Q: How does a small helical binder grip a surface that mixes long, charged side chains with patches of hydrocarbon? The site is on a bacterial DUF2089 domain-containing protein, and the binder has 83 residues.

Target: MRKILEKCPSCGGDLEVTRLSCTNCETVITGRYQPCRFCKLAPEHQNFLEAFVKSRGNVKEMERELGISYWTIRTQLNDLIKALGFEVDTPQEEEDESEVKHRRKEILEQLDRGEIDASEATERLAQLR

Starting binder: NSAEVERRIRRRVRRIIDEVAGKRLSASEVRSALYEKLKKYNPPLAKALAESAEKESVEDILEDFEKLMMILMRRKAAAEAAQ

Computed backbone of the complex, before any changes:
Amino acid sequence: MRKILEKCPSCGGDLEVTRLSCTNCETVITGRYQPCRFCKLAPEHQNFLEAFVKSRGNVKEMERELGISYWTIRTQLNDLIKALGFEVDTPQEEEDESEVKHRRKEILEQLDRGEIDASEATERLAQLR
Amino acid sequence: NSAEVERRIRRRVRRIIDEVAGKRLSASEVRSALYEKLKKYNPPLAKALAESAEKESVEDILEDFEKLMMILMRRKAAAEAAQ
């Protein structure tokens, strides 16, 4: 079964659902239903959302599963928030700086515990900007 | 022994941090001063930490550099003991 279209392929307008058919019996439901905002997400945003929910928001687990840095996960989460129609404003900017501070301290702790070496710590710190 | 080495490193690092903290320096000046003290241990790592901290307060800069100084001095002491 294919993902529902995000937009009208001819004009780019919003789509509504007017007919639902049961896959098991002959029941048909007609009406005017709008797809939810999650159904309108592009596949890459849906995949990220699934990973985020599956990990229960555990960024460390997501880093391991997705093979991407904490900063990249943070950026993609902000992109997902925007794609859902929410704003990222000044409180979010302050949170982003707090996230960078948190990540820096985590890198230093990993280095201290011997979980990463100096070369890897250097690379990860350089990615924080 | 290793407990004595640890105490000596901690005292030295604390002294460096307190000296820089007492000078009423800007965040940029603090980063530069601490970078110069760490550069001899691992230049790429010291540079990366300093650049990642460009927007940080003096207090946060001091905290992060103190941590890295402890790490690097412990590693130098361990490497010297193994020779």

A: It has to cover the nonpolar patches while accommodating the charges around them. The binder's third helix lies against the target's Ala121, Thr122, Leu125 and Arg104. Its fourth follows the target's helix from Lys101 to Asp112, passing Leu108 and Leu111. Every structure and outcome here is computed, with no assay behind it. Each mutant is compared with the baseline, the best design so far.

Q: The binder's Ser2, in the first helix, has no lasting contact with the target. Would Ser2→Pro be a gain or a loss?

A: Neither, by prediction. Proline also stays clear of the target, and a helix usually accepts it at its very start.

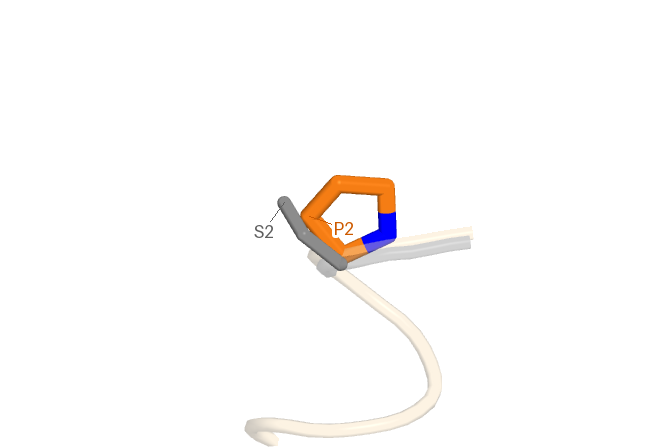
Ser2→Pro, with the old side chain gray and the new one orange; target residues, blue in these close-ups, are too distant to appear. Only one of the repeated predictions is pictured each time, with dashes for its possible hydrogen bonds; a bond that most other predictions lack is treated as absent in the text.

Q: Arg75, in the fourth helix, rests against the target's Leu111 and hydrogen-bonds to its backbone. Is Arg75→Lys tolerated?

A: Yes, with predicted affinity about unchanged. Lysine keeps no steady contact, so those interactions seem to contribute little.

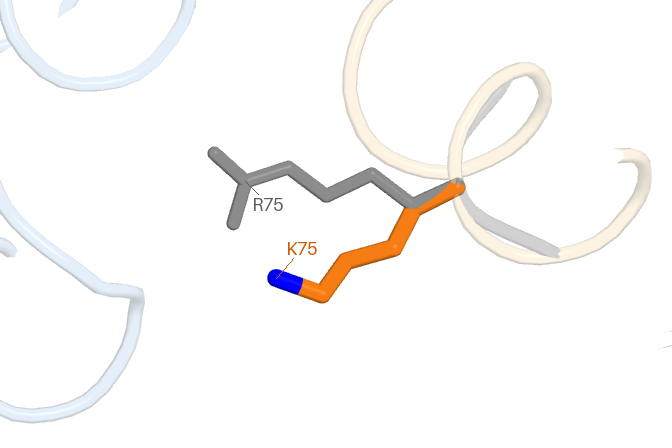
Arg75→Lys, with no target residue near enough to draw.

Q: Leu45 covers the target's Ala121 and Thr122, Ala53 grazes its Arg104, and Glu56, in a loop, forms a salt bridge with that arginine. Are Leu45→Glu, Ala53→Leu and Glu56→Arg together bad news?

A: Yes, predicted binding suffers badly, and the binder has no reliable placement. A charge on a nonpolar patch and an arginine facing another arginine are both plausible causes, but the effects can't be separated.

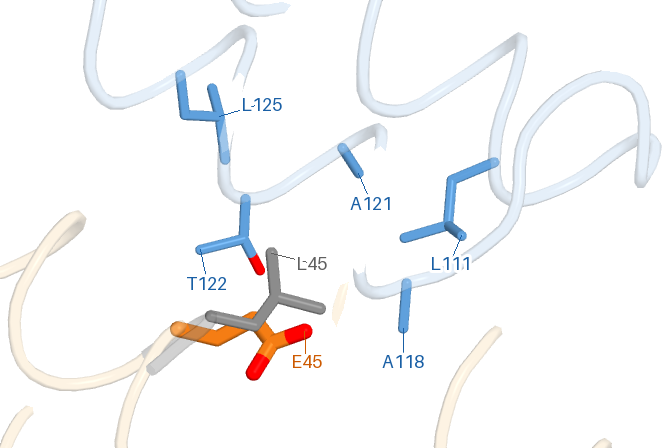
Leu45→Glu laid onto the baseline pose, near the target's Ala121, Thr122 and Leu125.

Q: Would Leu45→Ala alone, shortening the side chain over the target's Ala121 and Thr122, be a gain or a loss?

A: A large predicted loss, with no dependable pose. Alanine is nonpolar and suits a helix, so the likely problem is that it is too small to fill leucine's space.

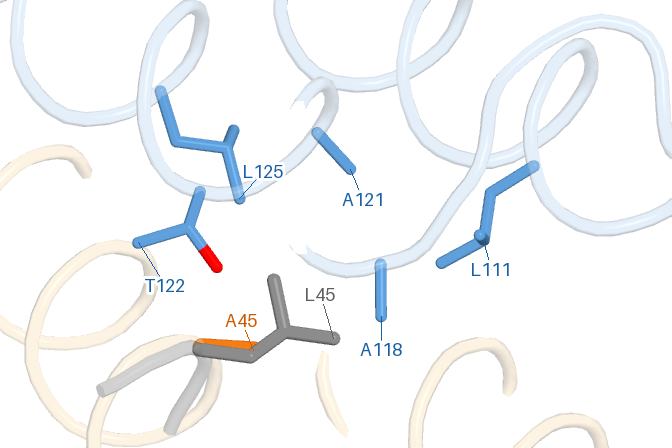
Leu45→Ala laid onto the baseline pose, near the target's Ala118, Ala121 and Thr122.

Q: Along from Leu45, Leu49 lies against the target's Arg104 and Leu125, and Ser52 hydrogen-bonds to that arginine. Are Leu45→Phe, Leu49→Lys and Ser52→Ala tolerated together?

A: No, predicted affinity falls sharply and the pose becomes uncertain. The ring may crowd the patch, lysine may be repelled by the arginine, and alanine lacks serine's hydroxyl. Any of these could contribute.

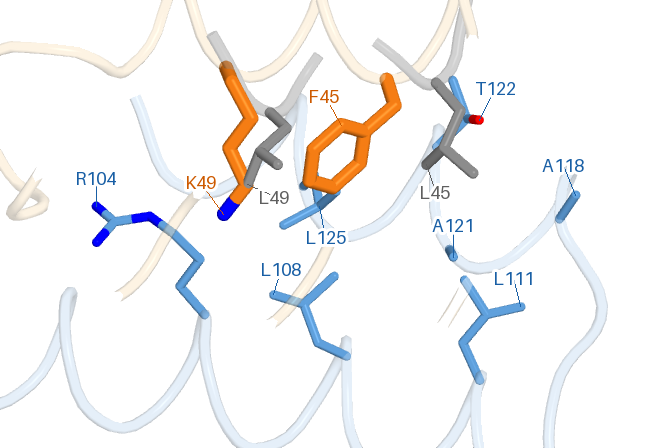
Leu45→Phe and Leu49→Lys laid onto the baseline pose, near the target's Arg104, Thr122 and Leu125.

Q: Glu56 pairs with the target's Arg104. Asp64 pairs with its Arg104 and Lys105 and touches its Leu108, while the binder's Arg74 pairs with its Asp112. Are Glu56→Asp, Asp64→Glu and Arg74→Gln bad news?

A: Yes, modelled binding suffers. Both new acids still pair with Arg104, and Asp56 touches the target's Lys101. However, Glu64 misses Lys105 and Leu108, and Gln74 has no steady partner. Those lost contacts may explain the drop, though no single change can be blamed.

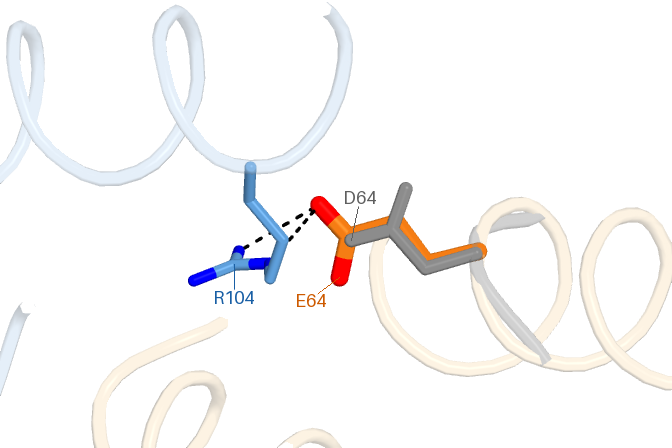
Asp64→Glu beside the target's Arg104.

Q: Would Glu56→Tyr, replacing that loop acid against the target's Arg104, be a gain or a loss?

A: A predicted loss. Tyrosine lies against the arginine and hydrogen-bonds to it without a salt bridge, while the binder's Lys67 loses its snug contact with the target's Asp112. The bulky ring may shift how the binder sits.

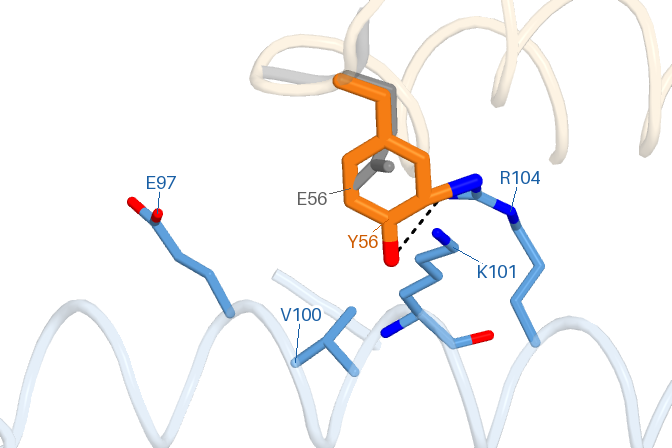
Glu56→Tyr among the target's Glu97, Val100, Lys101 and Arg104.

Q: Leu45 and Leu49 cover the stretch around the target's Thr122 and Leu125, and the binder's Ile71 meets its Leu111 and Asp112. Are Leu45→Ile, Leu49→Ile and Ile71→Gln tolerated?

A: No, much of the predicted affinity is lost, and no clear pose emerges. Isoleucine branches closer to the backbone than leucine and may fit poorly, while glutamine makes a nonpolar contact polar. Their shares are unknown.

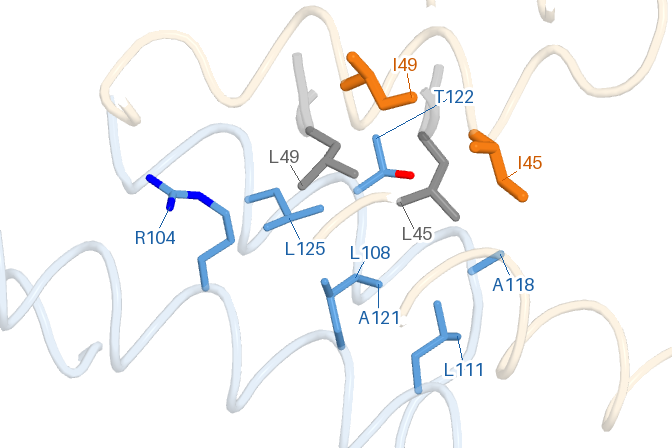
Leu45→Ile and Leu49→Ile laid onto the baseline pose, near the target's Leu108, Ala121 and Leu125.

Q: Glu63 pairs with the target's Lys105. Lys67 crosses its Leu108 and pairs with its Glu109 and Asp112, and Arg75 holds its Leu111. Are Glu63→His, Lys67→Glu and Arg75→Ala bad news?

A: Yes, predicted binding suffers greatly, leaving the placement unresolved. Putting an acid at position 67 among the target's acids is a natural suspect, but it comes with the other changes.

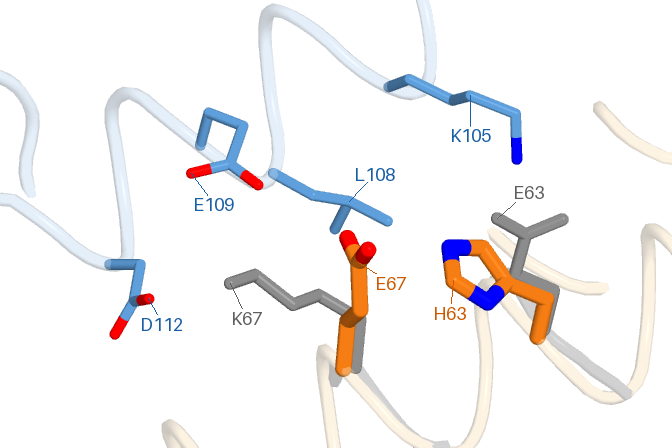
Glu63→His and Lys67→Glu laid onto the baseline pose, near the target's Lys105, Glu109 and Asp112.

Q: Would Lys67→Arg, at that same spot by the target's Leu108, Glu109 and Asp112, be a gain or a loss?

A: Neither, as modelled. Arginine gives up Asp112 but keeps Leu108 and the salt bridge to Glu109. A long, positive side chain appears to suffice.

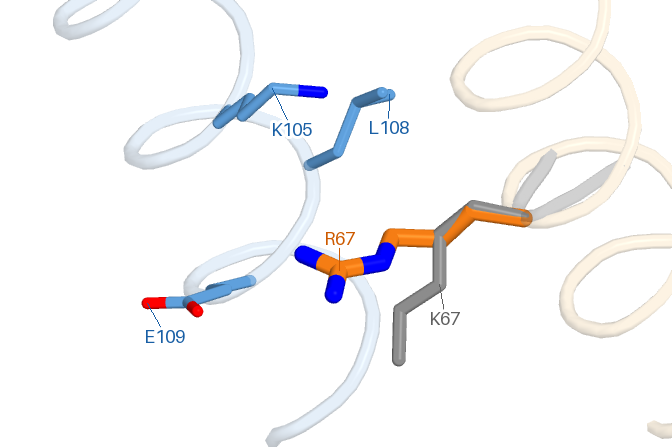
Lys67→Arg beside the target's Lys105, Leu108 and Glu109.

Q: Leu45 sits on the target's Ala121 and Thr122, Leu49 on its Leu125 and Arg104, and Glu56 pairs with that arginine. Are Leu45→Phe, Leu49→Met and Glu56→Pro tolerated?

A: No, computed affinity drops steeply, with no trustworthy pose. Both leucine replacements are hydrophobic, so shape may matter, although proline could also distort the loop.

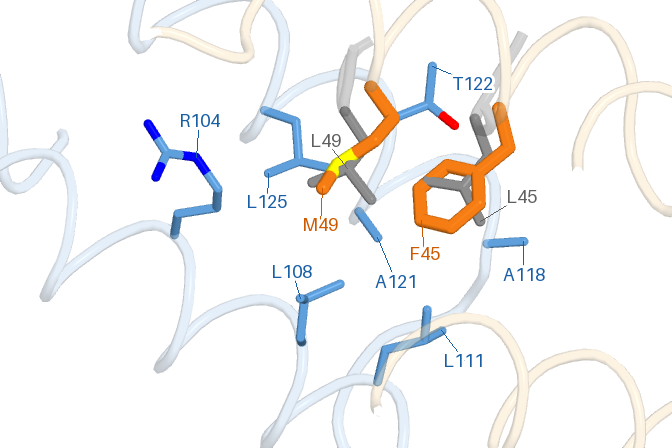
Leu45→Phe and Leu49→Met laid onto the baseline pose, near the target's Arg104, Ala121 and Leu125.

Q: Is Leu49→Val alone, between the target's Arg104 and Leu125, bad news?

A: Yes, predicted binding suffers and the placement is doubtful. Valine is shorter and less suited to a helix, so it probably fails to span the gap that leucine fills.

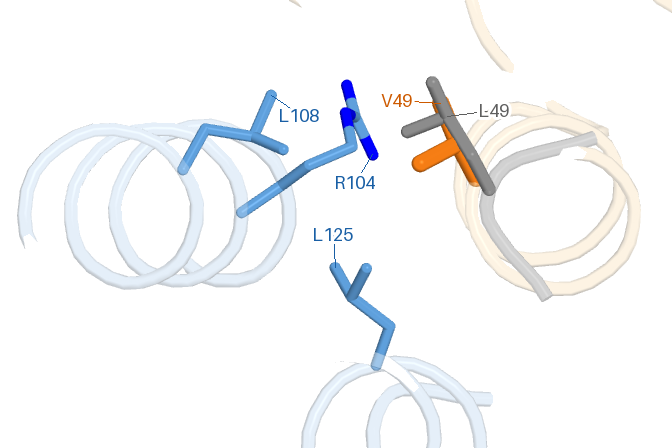
Leu49→Val near the target's Arg104, Leu108 and Leu125.

Q: Pro43, early in the third helix, has no lasting target contact. Would Pro43→Ala be a gain or a loss?

A: A predicted gain, and this mutant becomes the baseline. Alanine makes no steady contact either, but the binder's Ser52 now touches the target's Leu128. Its Lys55 pairs with the target's Glu93, while also nearing the like-charged Arg129. Removing proline may let the helix settle differently.

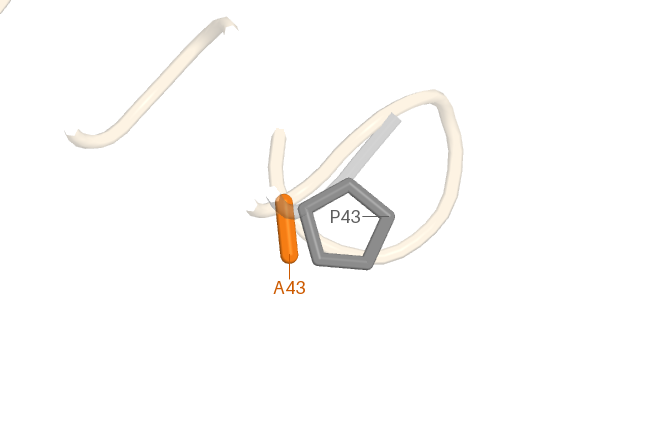
Pro43→Ala, with no target residue close enough to show.

Q: Pro44 brushes the target's Thr122, Glu51 brushes its Arg129, and Asp60 forms a salt bridge with its Lys101. Are Pro44→Gln, Glu51→Asp and Asp60→Gln tolerated?

A: No, predicted affinity is lost. Gln44 and Asp51 remain marginal, and Gln60 touches Lys101 without a charge pair. The binder's Lys55 also leaves the target's Glu93 and Arg129. The missing salt bridges may matter, but none of the changes is isolated.

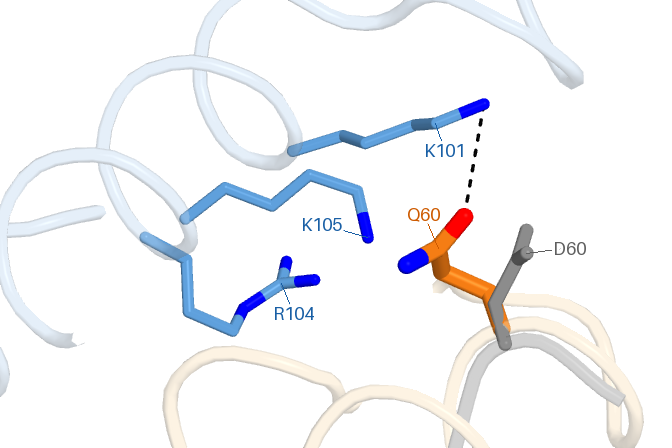
Asp60→Gln near the target's Lys101, Arg104 and Lys105.

Q: Is Lys67→Gln, by the target's Leu108, Glu109 and Asp112, bad news?

A: Yes, binding is expected to suffer. Glutamine still touches Leu108 but forms no salt bridge, and the binder's Lys55 moves away from the target's Arg129. Since arginine is tolerated at position 67, positive charge looks like the useful feature.

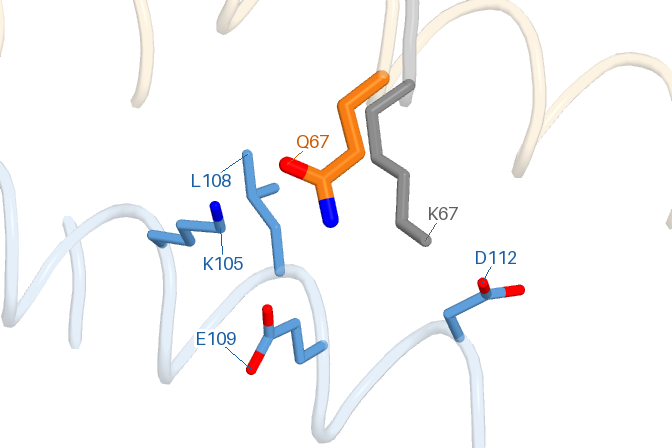
Lys67→Gln beside the target's Leu108, Glu109 and Asp112.

Q: Glu56 pairs with the target's Arg104, and Asp64 pairs with its Arg104 and Lys105 and touches its Leu108. Leu62, in the fourth helix, has no steady target contact. Would Glu56→Ala, Leu62→Tyr and Asp64→Ala be a gain or a loss?

A: A predicted gain, and all three enter the baseline. Ala56 only skims the target's Glu97 and Arg104, Ala64 skims Arg104 and Leu108, and Tyr62 stays off the interface. The binder's Ser52 loses a hydrogen bond to Arg104, its Lys55 loses Glu93, and its Asp60 nears the like-charged Glu97. These contacts don't explain the gain. Alanine may stabilize the fourth helix or tyrosine may brace the fold, but no change earns individual credit.

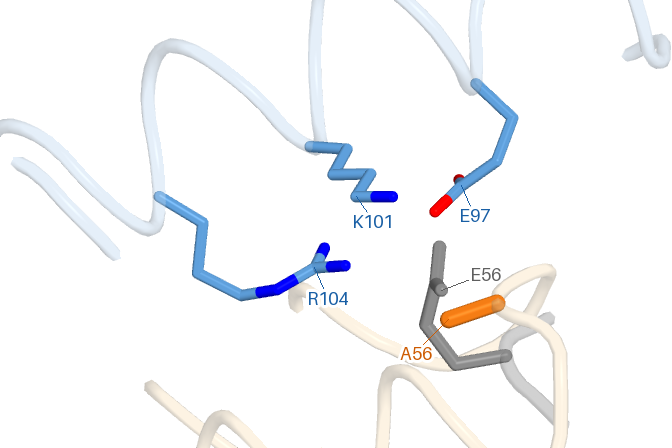
Glu56→Ala near the target's Glu97, Lys101 and Arg104.

Q: Leu49 lies on the target's Arg104 and Leu125, Glu63 pairs with its Lys105, and Arg75 meets its Leu111. Are Leu49→Gln, Glu63→Asp and Arg75→Leu tolerated?

A: No, the predicted loss is large and no pose is dependable. A polar residue at position 49 is a plausible cause, given the result with valine, though the other changes may contribute.

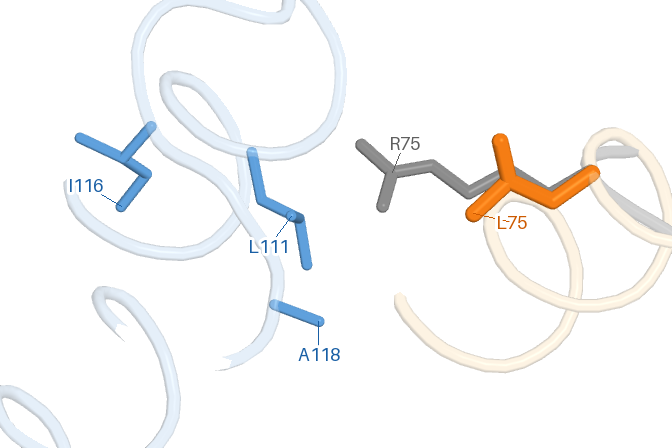
Arg75→Leu laid onto the baseline pose, near the target's Leu111, Ile116 and Ala118.

Q: Is Arg75→Glu, reversing the charge beside the target's Leu111, bad news?

A: No, the prediction is neutral and the baseline stays. Glu75 has no steady contact, again suggesting that this position matters little. The binder's Glu59 newly touches the target's Trp71 and pairs with the target's Arg74, with no net benefit.

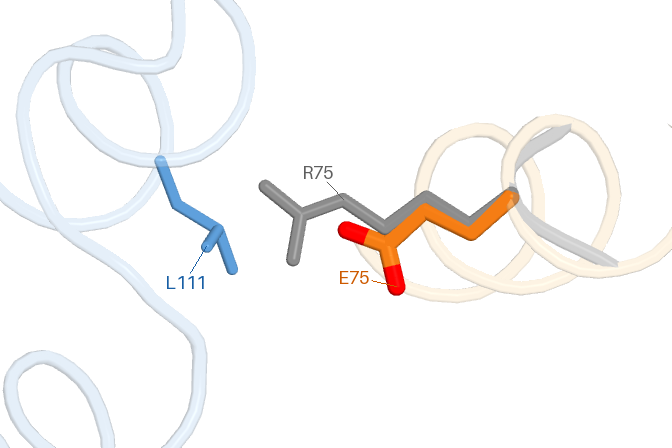
Arg75→Glu beside the target's Leu111.

Q: Which design is best overall?

A: The one carrying Pro43→Ala, Glu56→Ala, Leu62→Tyr and Asp64→Ala. It is predicted to bind far better than the start, with a confidently modelled interface.

Final binder: NSAEVERRIRRRVRRIIDEVAGKRLSASEVRSALYEKLKKYNAPLAKALAESAEKASVEDIYEAFEKLMMILMRRKAAAEAAQ

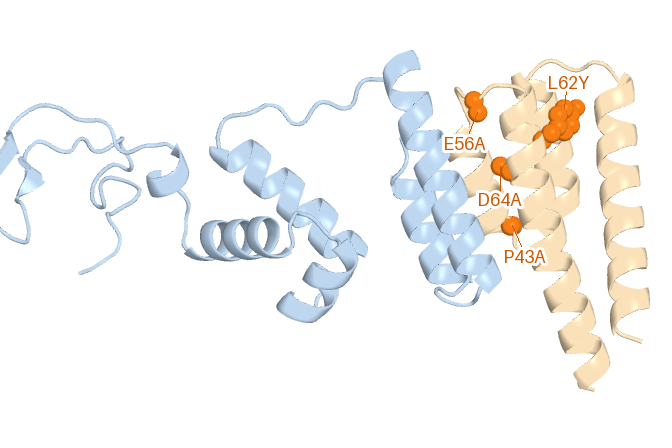
The final complex, with the target pale blue, the binder pale orange and the changed side chains as orange spheres.

Q: What does this target want from a binder?

A: The predictions favor leucine at binder positions 45 and 49, which with Ala48 cover the target's Ala121, Thr122, Leu125 and Arg104. They also favor a long, positive side chain at 67, reaching across the target's Leu108 to its acids.

The best model keeps Ser52's backbone bond to the target's Arg104, Asp60 and Glu63 against its Lys101 and Lys105, and Ile71 and Arg74 by its Leu111 and Asp112. These positions are changed only in combinations, so their individual worth is less certain. Position 75 is permissive, and alanine is favored at 43. The salt bridges from 56 and 64 are dispensable, at least with alanine at both and tyrosine at 62.

The predictions argue against shrinking either leucine, removing the positive charge at 67, or placing tyrosine at 56.